Substitutions in a minibinder against a MarR family regulator

A lone tryptophan lies among the aromatic, aliphatic and charged side chains of a largely helical site on the target, a MarR family winged helix-turn-helix transcriptional regulator from Actinomycetes. The binder was an 89-residue miniprotein. All structures and effects described here came from computation, and none was measured.

Target sequence: MTRLERPIGYWLKHLHRLIEAAFDDALAHEGLSRRHWQALNVLHRSAADVSVLAHALEPFWTEGALTLEEVIDDLQRRGWIAQDAVRSYRLTPDGTATHTNVAGRIEVVRTRMLDGLTPQDYEETLRVLRRMADNLETPRDSQVASPV

Starting binder: SPLFDPATGLTPSEARVVEKYSRIVEAYDRLVDRLAGGGELPEDVRREFERAVDEAERAYREIMEGLIFESSEAMAVLPAIYRLKRKLE

The two are predicted to dock like this:
Amino acid sequence: MTRLERPIGYWLKHLHRLIEAAFDDALAHEGLSRRHWQALNVLHRSAADVSVLAHALEPFWTEGALTLEEVIDDLQRRGWIAQDAVRSYRLTPDGTATHTNVAGRIEVVRTRMLDGLTPQDYEETLRVLRRMADNLETPRDSQVASPV
Amino acid sequence: SPLFDPATGLTPSEARVVEKYSRIVEAYDRLVDRLAGGGELPEDVRREFERAVDEAERAYREIMEGLIFESSEAMAVLPAIYRLKRKLE
């Protein structure tokens, strides 16, 4: 009964925070920040130089996050990446194993979040959220003010 | 699971988008190599590819902002775009 009184803005904010917290918790088992995980993901596919890593991680940067150099230094100290050439890095066998372990924990979180949902439920939610976003992104002078 | 691929952690719709952009970038990379033949591209051809790659990057960054959990498959497209951009310079 009471949950029917909570508006959409509450649920969007709350779910977002729960997702972020679950992701951070999955990473915490290995003492990883999100920046570490992003770097490991890039290197899991192939060796990369510093400029490639910087480009790939830039969309995820937030104020106060570790710098790329701090992440690289820490991953090297842990023995999970090794320098492959001048300022180029690759995963070590231990780094690959760590990536696999963390990916497994993330999959458990995803499975838990989606428990009891069908693919249609998920796709309908995306469709509705997209339509709301599209409505708000439309220039104001092309919309008629809602009577309600 | 019908919601996501256990190997990638992507839903079918996410996987289709990642695959689409991977193929676009790979196709442009091969075409640039073929047309350049180890030399430089003509300037008008270079600008056309730069516009196409910039558009693909912009579209893909919107997708990356929406992914709940980063995966190595999804992350791989951005390095490939960057390497292609360096090749076009």

Each variant was built on the current lead, initially the starting binder. Substituted residues belong to the binder, and the partners they touch belong to the target.

Variant 1. Phenylalanine 69 to isoleucine, serine 71 to leucine and arginine 83 to serine came first. Loop residue Phe69 had nestled among Ile19, Phe23, Ile106, Val109 and Arg110, Ser71 had grazed Asn41, and Arg83 had hydrogen-bonded to the Ala47 backbone. According to the model, these substitutions likely diminished binding greatly. No reliable complex emerged, perhaps because shorter side chains at 69 and 83 could not reach their partners.

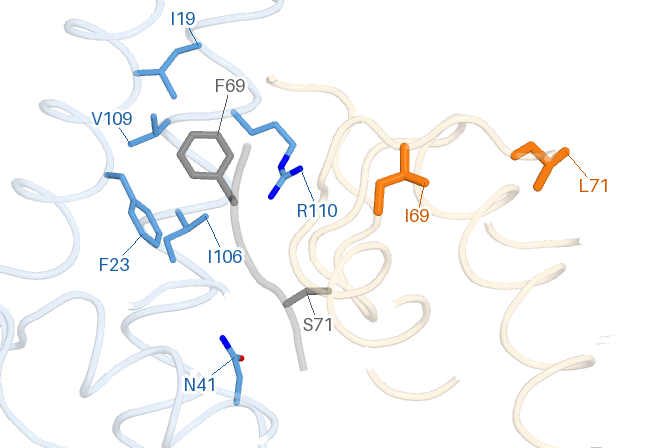
Phenylalanine 69 to isoleucine and serine 71 to leucine, overlaid on the earlier pose near target Phe23, Asn41 and Ile106, with old side chains gray, new ones orange and target residues blue. Throughout, dashed lines are the polar contacts of just the one model drawn; the text counts only contacts that most of the models share.

Variant 2. This combined proline 6 to alanine, glutamate 57 to lysine and glutamate 73 to aspartate. Pro6 had brushed Glu107, Glu57 in helix 2 had hydrogen-bonded to His55, and Glu73 had skimmed Arg45. The predicted effect was to reduce binding relative to the current lead. Asp73 formed a salt bridge with Arg45, but Lys57 found no lasting partner, a loss that may have outweighed the gain.

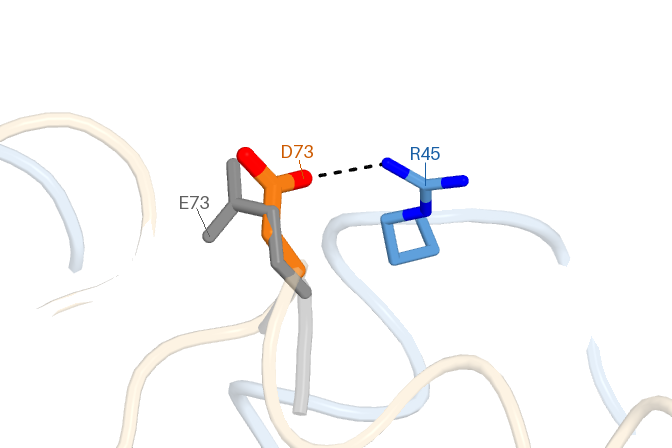
Glutamate 73 to aspartate beside target Arg45.

Variant 3. The substitutions were leucine 3 to methionine, serine 72 to valine and alanine 76 to valine. Leu3 had rested on Leu114, Pro119 and Tyr122. In helix 3, Ser72 had hydrogen-bonded to Asn41 and His44, and Ala76 had touched Arg45. With these in place, predicted binding was far weaker. The binder could not be placed reliably, and branched valines may have crowded the helix's close approach.

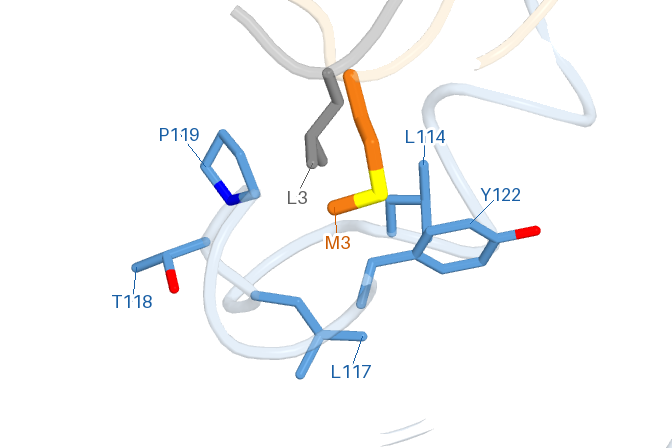
Leucine 3 to methionine near target Leu114, Pro119 and Tyr122.

Variant 4. Isoleucine 68 to valine and glutamate 70 to arginine, both in the loop, accompanied glutamate 73 to leucine. Ile68 had touched Ile19, and Glu73 had skimmed Arg45. Glu70 had paired with Arg34 and hydrogen-bonded to Trp37 and Gln38. The variant was expected to associate far less readily than the current lead. Its pose was uncertain, plausibly because a positive charge now faced Arg34.

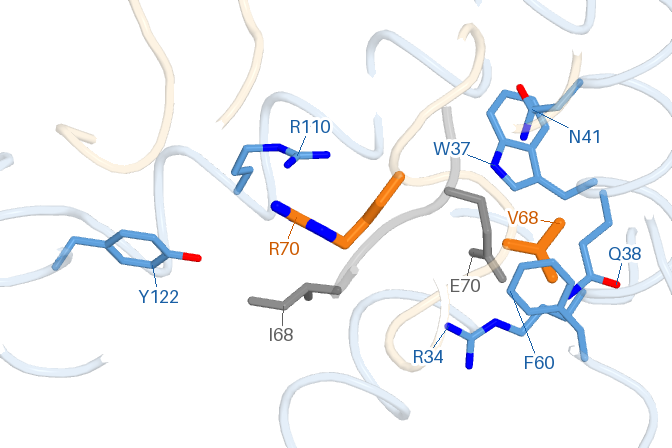
Glutamate 70 to arginine and isoleucine 68 to valine, overlaid on the earlier pose near target Arg34, Trp37 and Gln38.

Variant 5. Proline 79 to alanine was paired with tyrosine 82 to phenylalanine, both in helix 3. Pro79 had pressed against Val42, Val52 and Ala56, and Tyr82 against Ser51, Val52 and His55. The model indicated that the pair likely enhanced binding, and it became the current lead. Phe82 kept the same partners, while Ala79 touched its neighbours only lightly. Removing a proline may have steadied the helix, though neither substitution was tested alone.

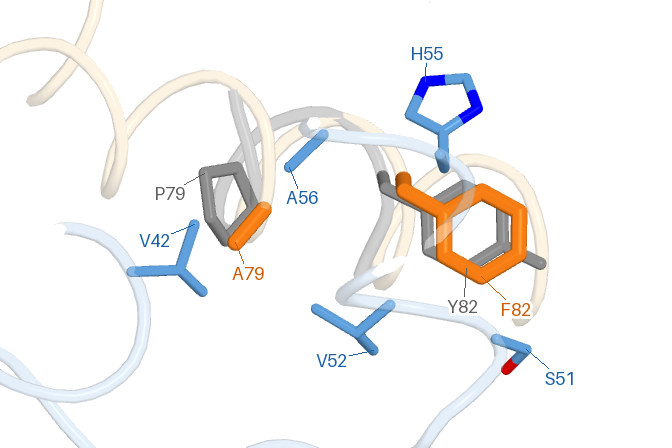
Tyrosine 82 to phenylalanine and proline 79 to alanine near target Val42, Val52 and His55.

Variant 6. Next came isoleucine 68 to glycine, glutamate 70 to glutamine and arginine 83 to glutamine. Ile68 had made only glancing contacts, Glu70 had paired with Arg34, and Arg83 had reached Ala47 and Val52. Their computed effect was to reduce binding sharply. No dependable pose resulted; the neutralized charges or a more flexible loop could have been responsible.

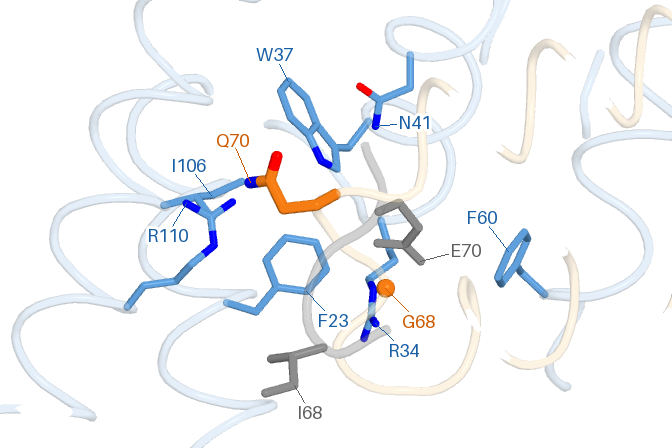
Glutamate 70 to glutamine and isoleucine 68 to glycine, overlaid on the earlier pose near target Phe23, Arg34 and Trp37.

Variant 7. This carried phenylalanine 4 to isoleucine, methionine 75 to alanine and phenylalanine 82 to isoleucine. Phe4 had lain on Arg110 and Leu114, and Phe82 on Ser51, Val52 and His55. Met75 had filled the space among Gln38, Asn41, Val42, Ala56 and Phe60. Predicted binding was weaker than for the current lead. Ile4 kept its partners and Ile82 shifted toward Ala56, but Ala75 reached only Asn41, probably leaving a cavity. The binder's Glu70 also lost its salt bridge.

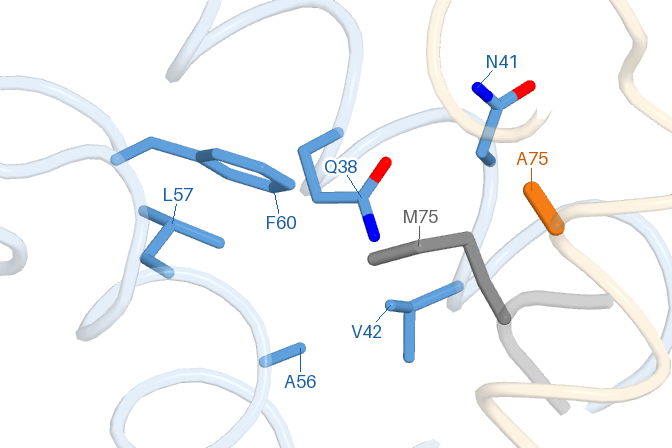
Methionine 75 to alanine near target Asn41, Val42 and Phe60.

Variant 8. Glutamate 70 to arginine was combined with arginine 83 to glutamate and arginine 86 to lysine. The old residues had engaged Arg34, Ala47 and Asp49, respectively. The variant was predicted to associate much less readily and had no trustworthy pose. The reversed charges may have been repelled, at 70 by Arg34 and at 83 by nearby Asp49.

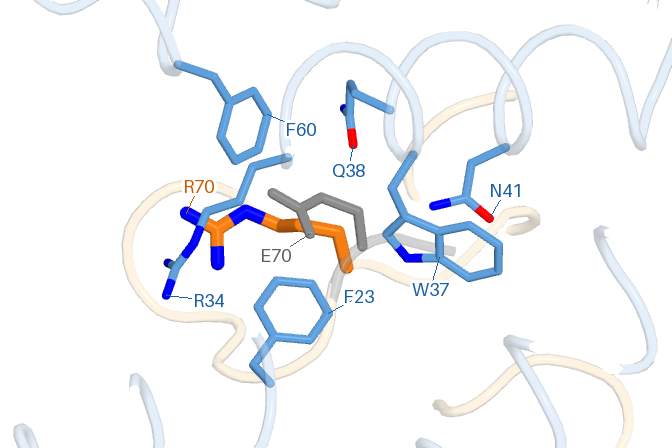
Glutamate 70 to arginine near target Arg34, Trp37 and Gln38.

Variant 9. Glutamate 70 to alanine came with serine 72 to arginine. Glu70 had bonded to Arg34, Trp37 and Gln38, while Ser72 had sat against Asn41, His44 and Arg45. By the model's account, the pair likely diminished binding severely, and the complex was left undefined. Alanine lacked the acidic group, and arginine probably brought unwelcome bulk and charge beside Arg45.

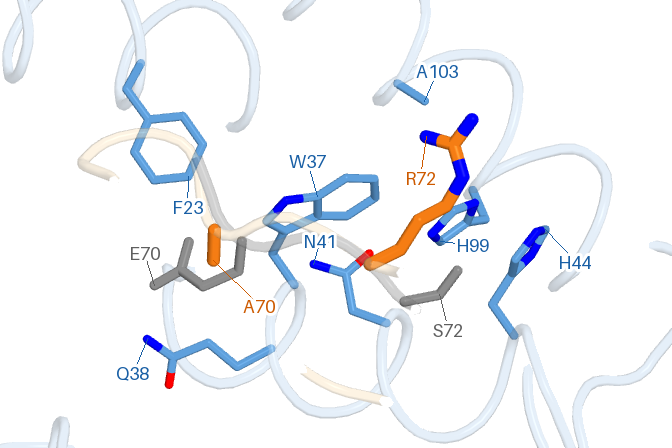
Serine 72 to arginine and glutamate 70 to alanine near target Trp37, Asn41 and His44.

Variant 10. This introduced phenylalanine 4 to tyrosine, phenylalanine 69 to tyrosine and leucine 78 to phenylalanine. Phe4 had touched Arg110 and Leu114, Phe69 had met Phe23, Ile106 and Arg110, and Leu78 had touched Ala56. The predicted result was a large reduction in binding. Yet Tyr4 gained a hydrogen bond to Thr111, Tyr69 added Ile19, and Phe78 added His55 and Pro59. These contacts did not explain the drop, although burying the Tyr69 hydroxyl may have been costly.

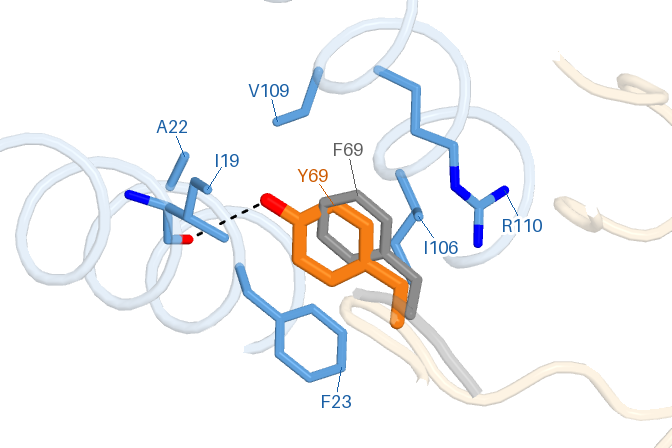
Phenylalanine 69 to tyrosine among target Ile19, Phe23 and Ile106.

Variant 11. Glutamate 70 to arginine was joined by leucine 78 to phenylalanine and alanine 79 to asparagine. Glu70 had paired with Arg34, Leu78 had touched Ala56, and Ala79 had grazed Val42, Val52 and Ala56. With these in place, modelled binding was far weaker, without a credible pose. Besides the charge reversal, polar asparagine probably suited its nonpolar surroundings poorly.

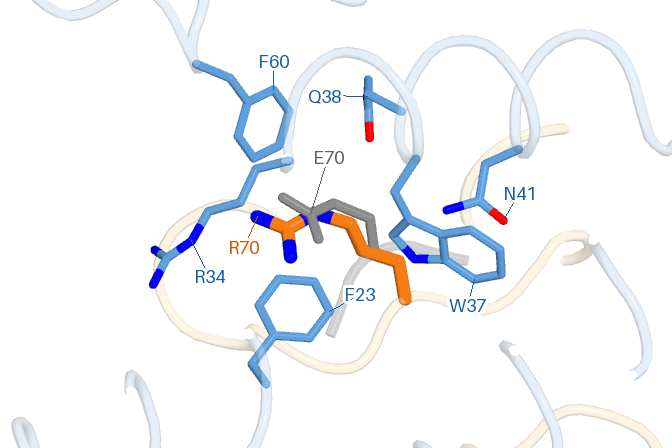
Glutamate 70 to arginine near target Phe23, Arg34 and Trp37.

Variant 12. The substitutions were leucine 3 to methionine, phenylalanine 69 to leucine and lysine 85 to phenylalanine. Leu3 had touched Leu114 and Tyr122, Phe69 had sat against Phe23, Ile106 and Arg110, and Lys85 had brushed His55. The variant was expected to associate far less readily, and its placement was unresolved. Together with variants 1 and 10, this suggested a pocket suited to an unmodified phenyl ring.

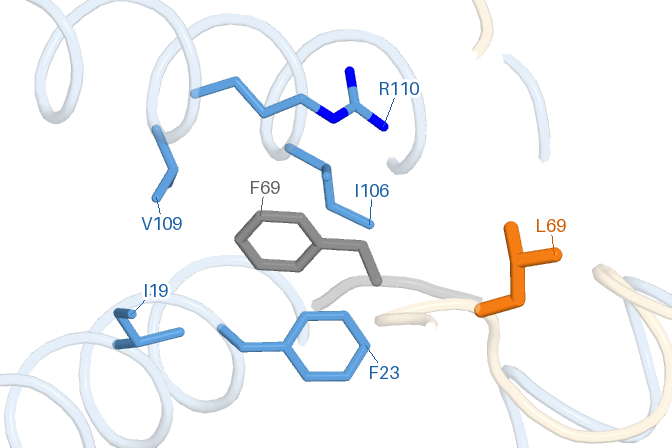
Phenylalanine 69 to leucine, overlaid on the earlier pose among target Ile19, Phe23 and Ile106.

Variant 13. This combined arginine 61 to leucine, glutamate 70 to aspartate and methionine 75 to phenylalanine. Arg61 had touched Pro59, Glu70 had bonded to Arg34, Trp37 and Gln38, and Met75 had occupied the hollow by Val42 and Phe60. The model suggested that these likely enhanced binding, and all were carried forward. Leu61 added Phe60, and Phe75 kept methionine's partners, perhaps filling the hollow better. Asp70 simply rested on Trp37, while the binder's Phe69 gained a backbone hydrogen bond to that tryptophan. The Arg34 salt bridge thus appeared dispensable here, even if the negative charge still mattered.

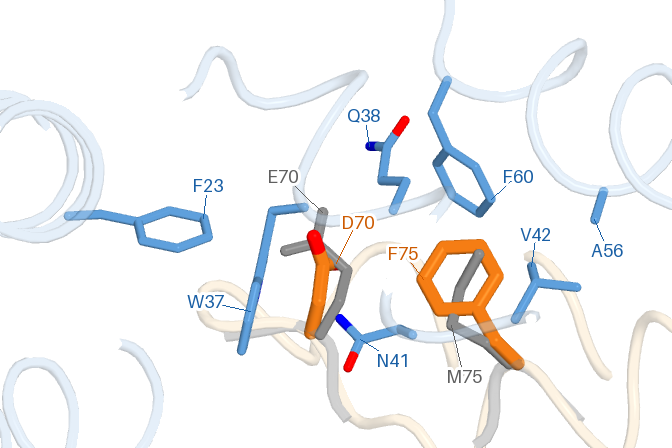
Methionine 75 to phenylalanine and glutamate 70 to aspartate near target Trp37, Val42 and Phe60.

Variant 14. Glutamate 57 to lysine was paired with glutamate 73 to alanine. Glu57 had hydrogen-bonded to His55, and Glu73 by now formed a salt bridge with Arg45. The computed effect was to reduce binding. Both interactions vanished, as did the bond from the binder's Phe69 to Trp37, and these polar losses probably accounted for the decline.

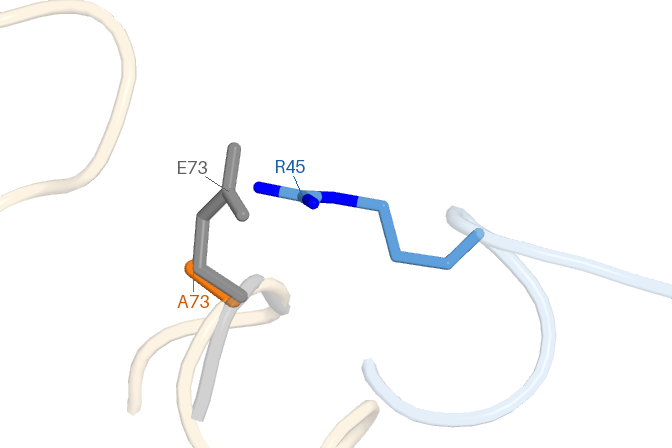
Glutamate 73 to alanine beside target Arg45.

Variant 15. This carried glycine 9 to alanine, serine 72 to aspartate and phenylalanine 82 to tyrosine. Gly9 had grazed Arg110, Ser72 had met Asn41, His44 and Arg45, and Phe82 had covered Ser51, Val52 and His55. Predicted binding was weaker than for the current lead. Those contacts persisted and Asp72 added a hydrogen bond to His44, but the binder's Phe69 lost its bond to Trp37. The cause remained unclear.

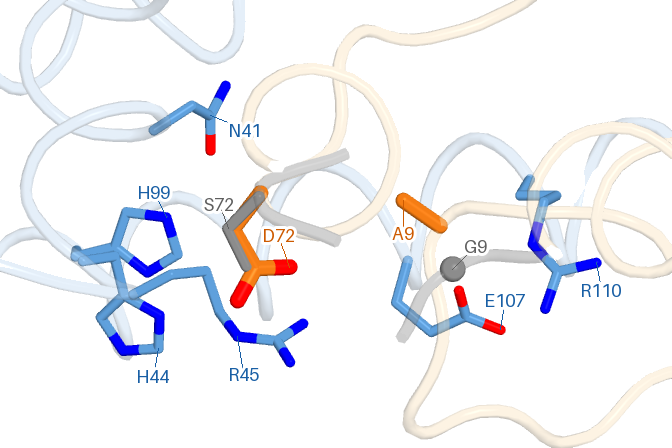
Serine 72 to aspartate and glycine 9 to alanine near target Asn41, His44 and Arg110.

Variant 16. Phenylalanine 82 to leucine came with arginine 86 to leucine. Phe82 had covered Ser51, Val52 and His55, and Arg86 had bonded to Asp49 and Ser51. The variant was predicted to associate less readily than the current lead. Leu82 touched only His55 and Ala56, and Leu86 merely leaned on Ser51. Losing the ring and the salt bridge may have loosened this end of helix 3.

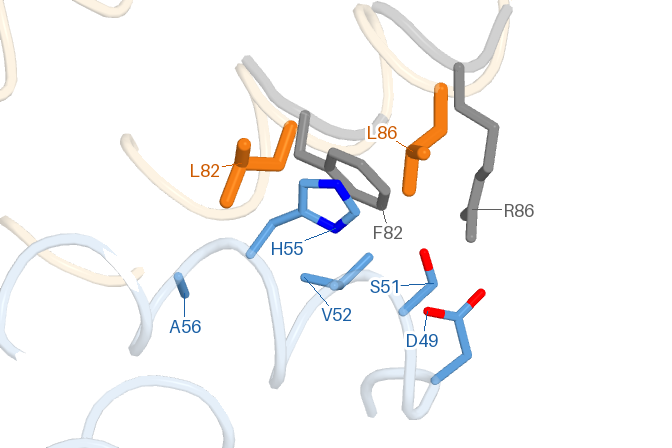
Phenylalanine 82 to leucine and arginine 86 to leucine near target Asp49, Ser51 and His55.

The best design was variant 13, which also retained Ala79 and Phe82 from variant 5. It was predicted to bind far better than the starting binder, with a confidently modelled interface.

Final binder: SPLFDPATGLTPSEARVVEKYSRIVEAYDRLVDRLAGGGELPEDVRREFERAVDEAERAYLEIMEGLIFDSSEAFAVLAAIFRLKRKLE

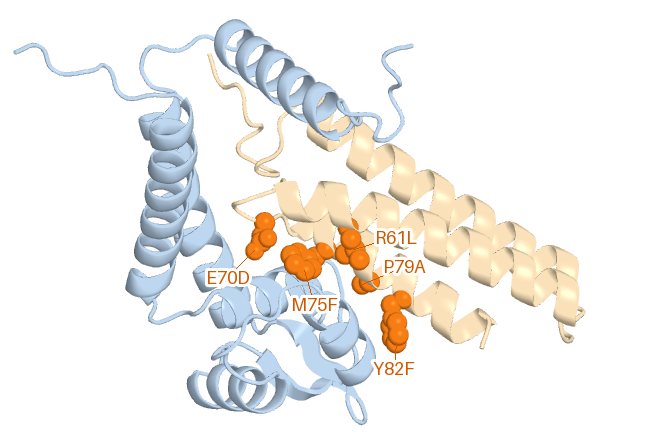
The final complex, with the target pale blue, the binder pale orange and side chains that differ from the start as orange spheres.

Because substitutions always came in groups, preferences at single positions remained inferences. The predictions favored phenylalanine at binder position 69 against target Phe23 and Ile106, at 75 between Val42 and Phe60, and at 82 over Val52 and His55. Nonpolar residues at 3, 4 and 61 extended the packing onto Leu114 and Phe60, and small side chains suited 72, 76 and 79 along helix 3.

Around this core, the predictions favored an acid at 70 beside target Trp37, glutamates at 57 and 73 facing His55 and Arg45, and arginines at 83 and 86 facing Ala47 and Asp49. They disfavored removing or reversing those charges, enlarging Ser72, shrinking residue 75, or exchanging the rings at 69 and 82 for aliphatic side chains or tyrosine.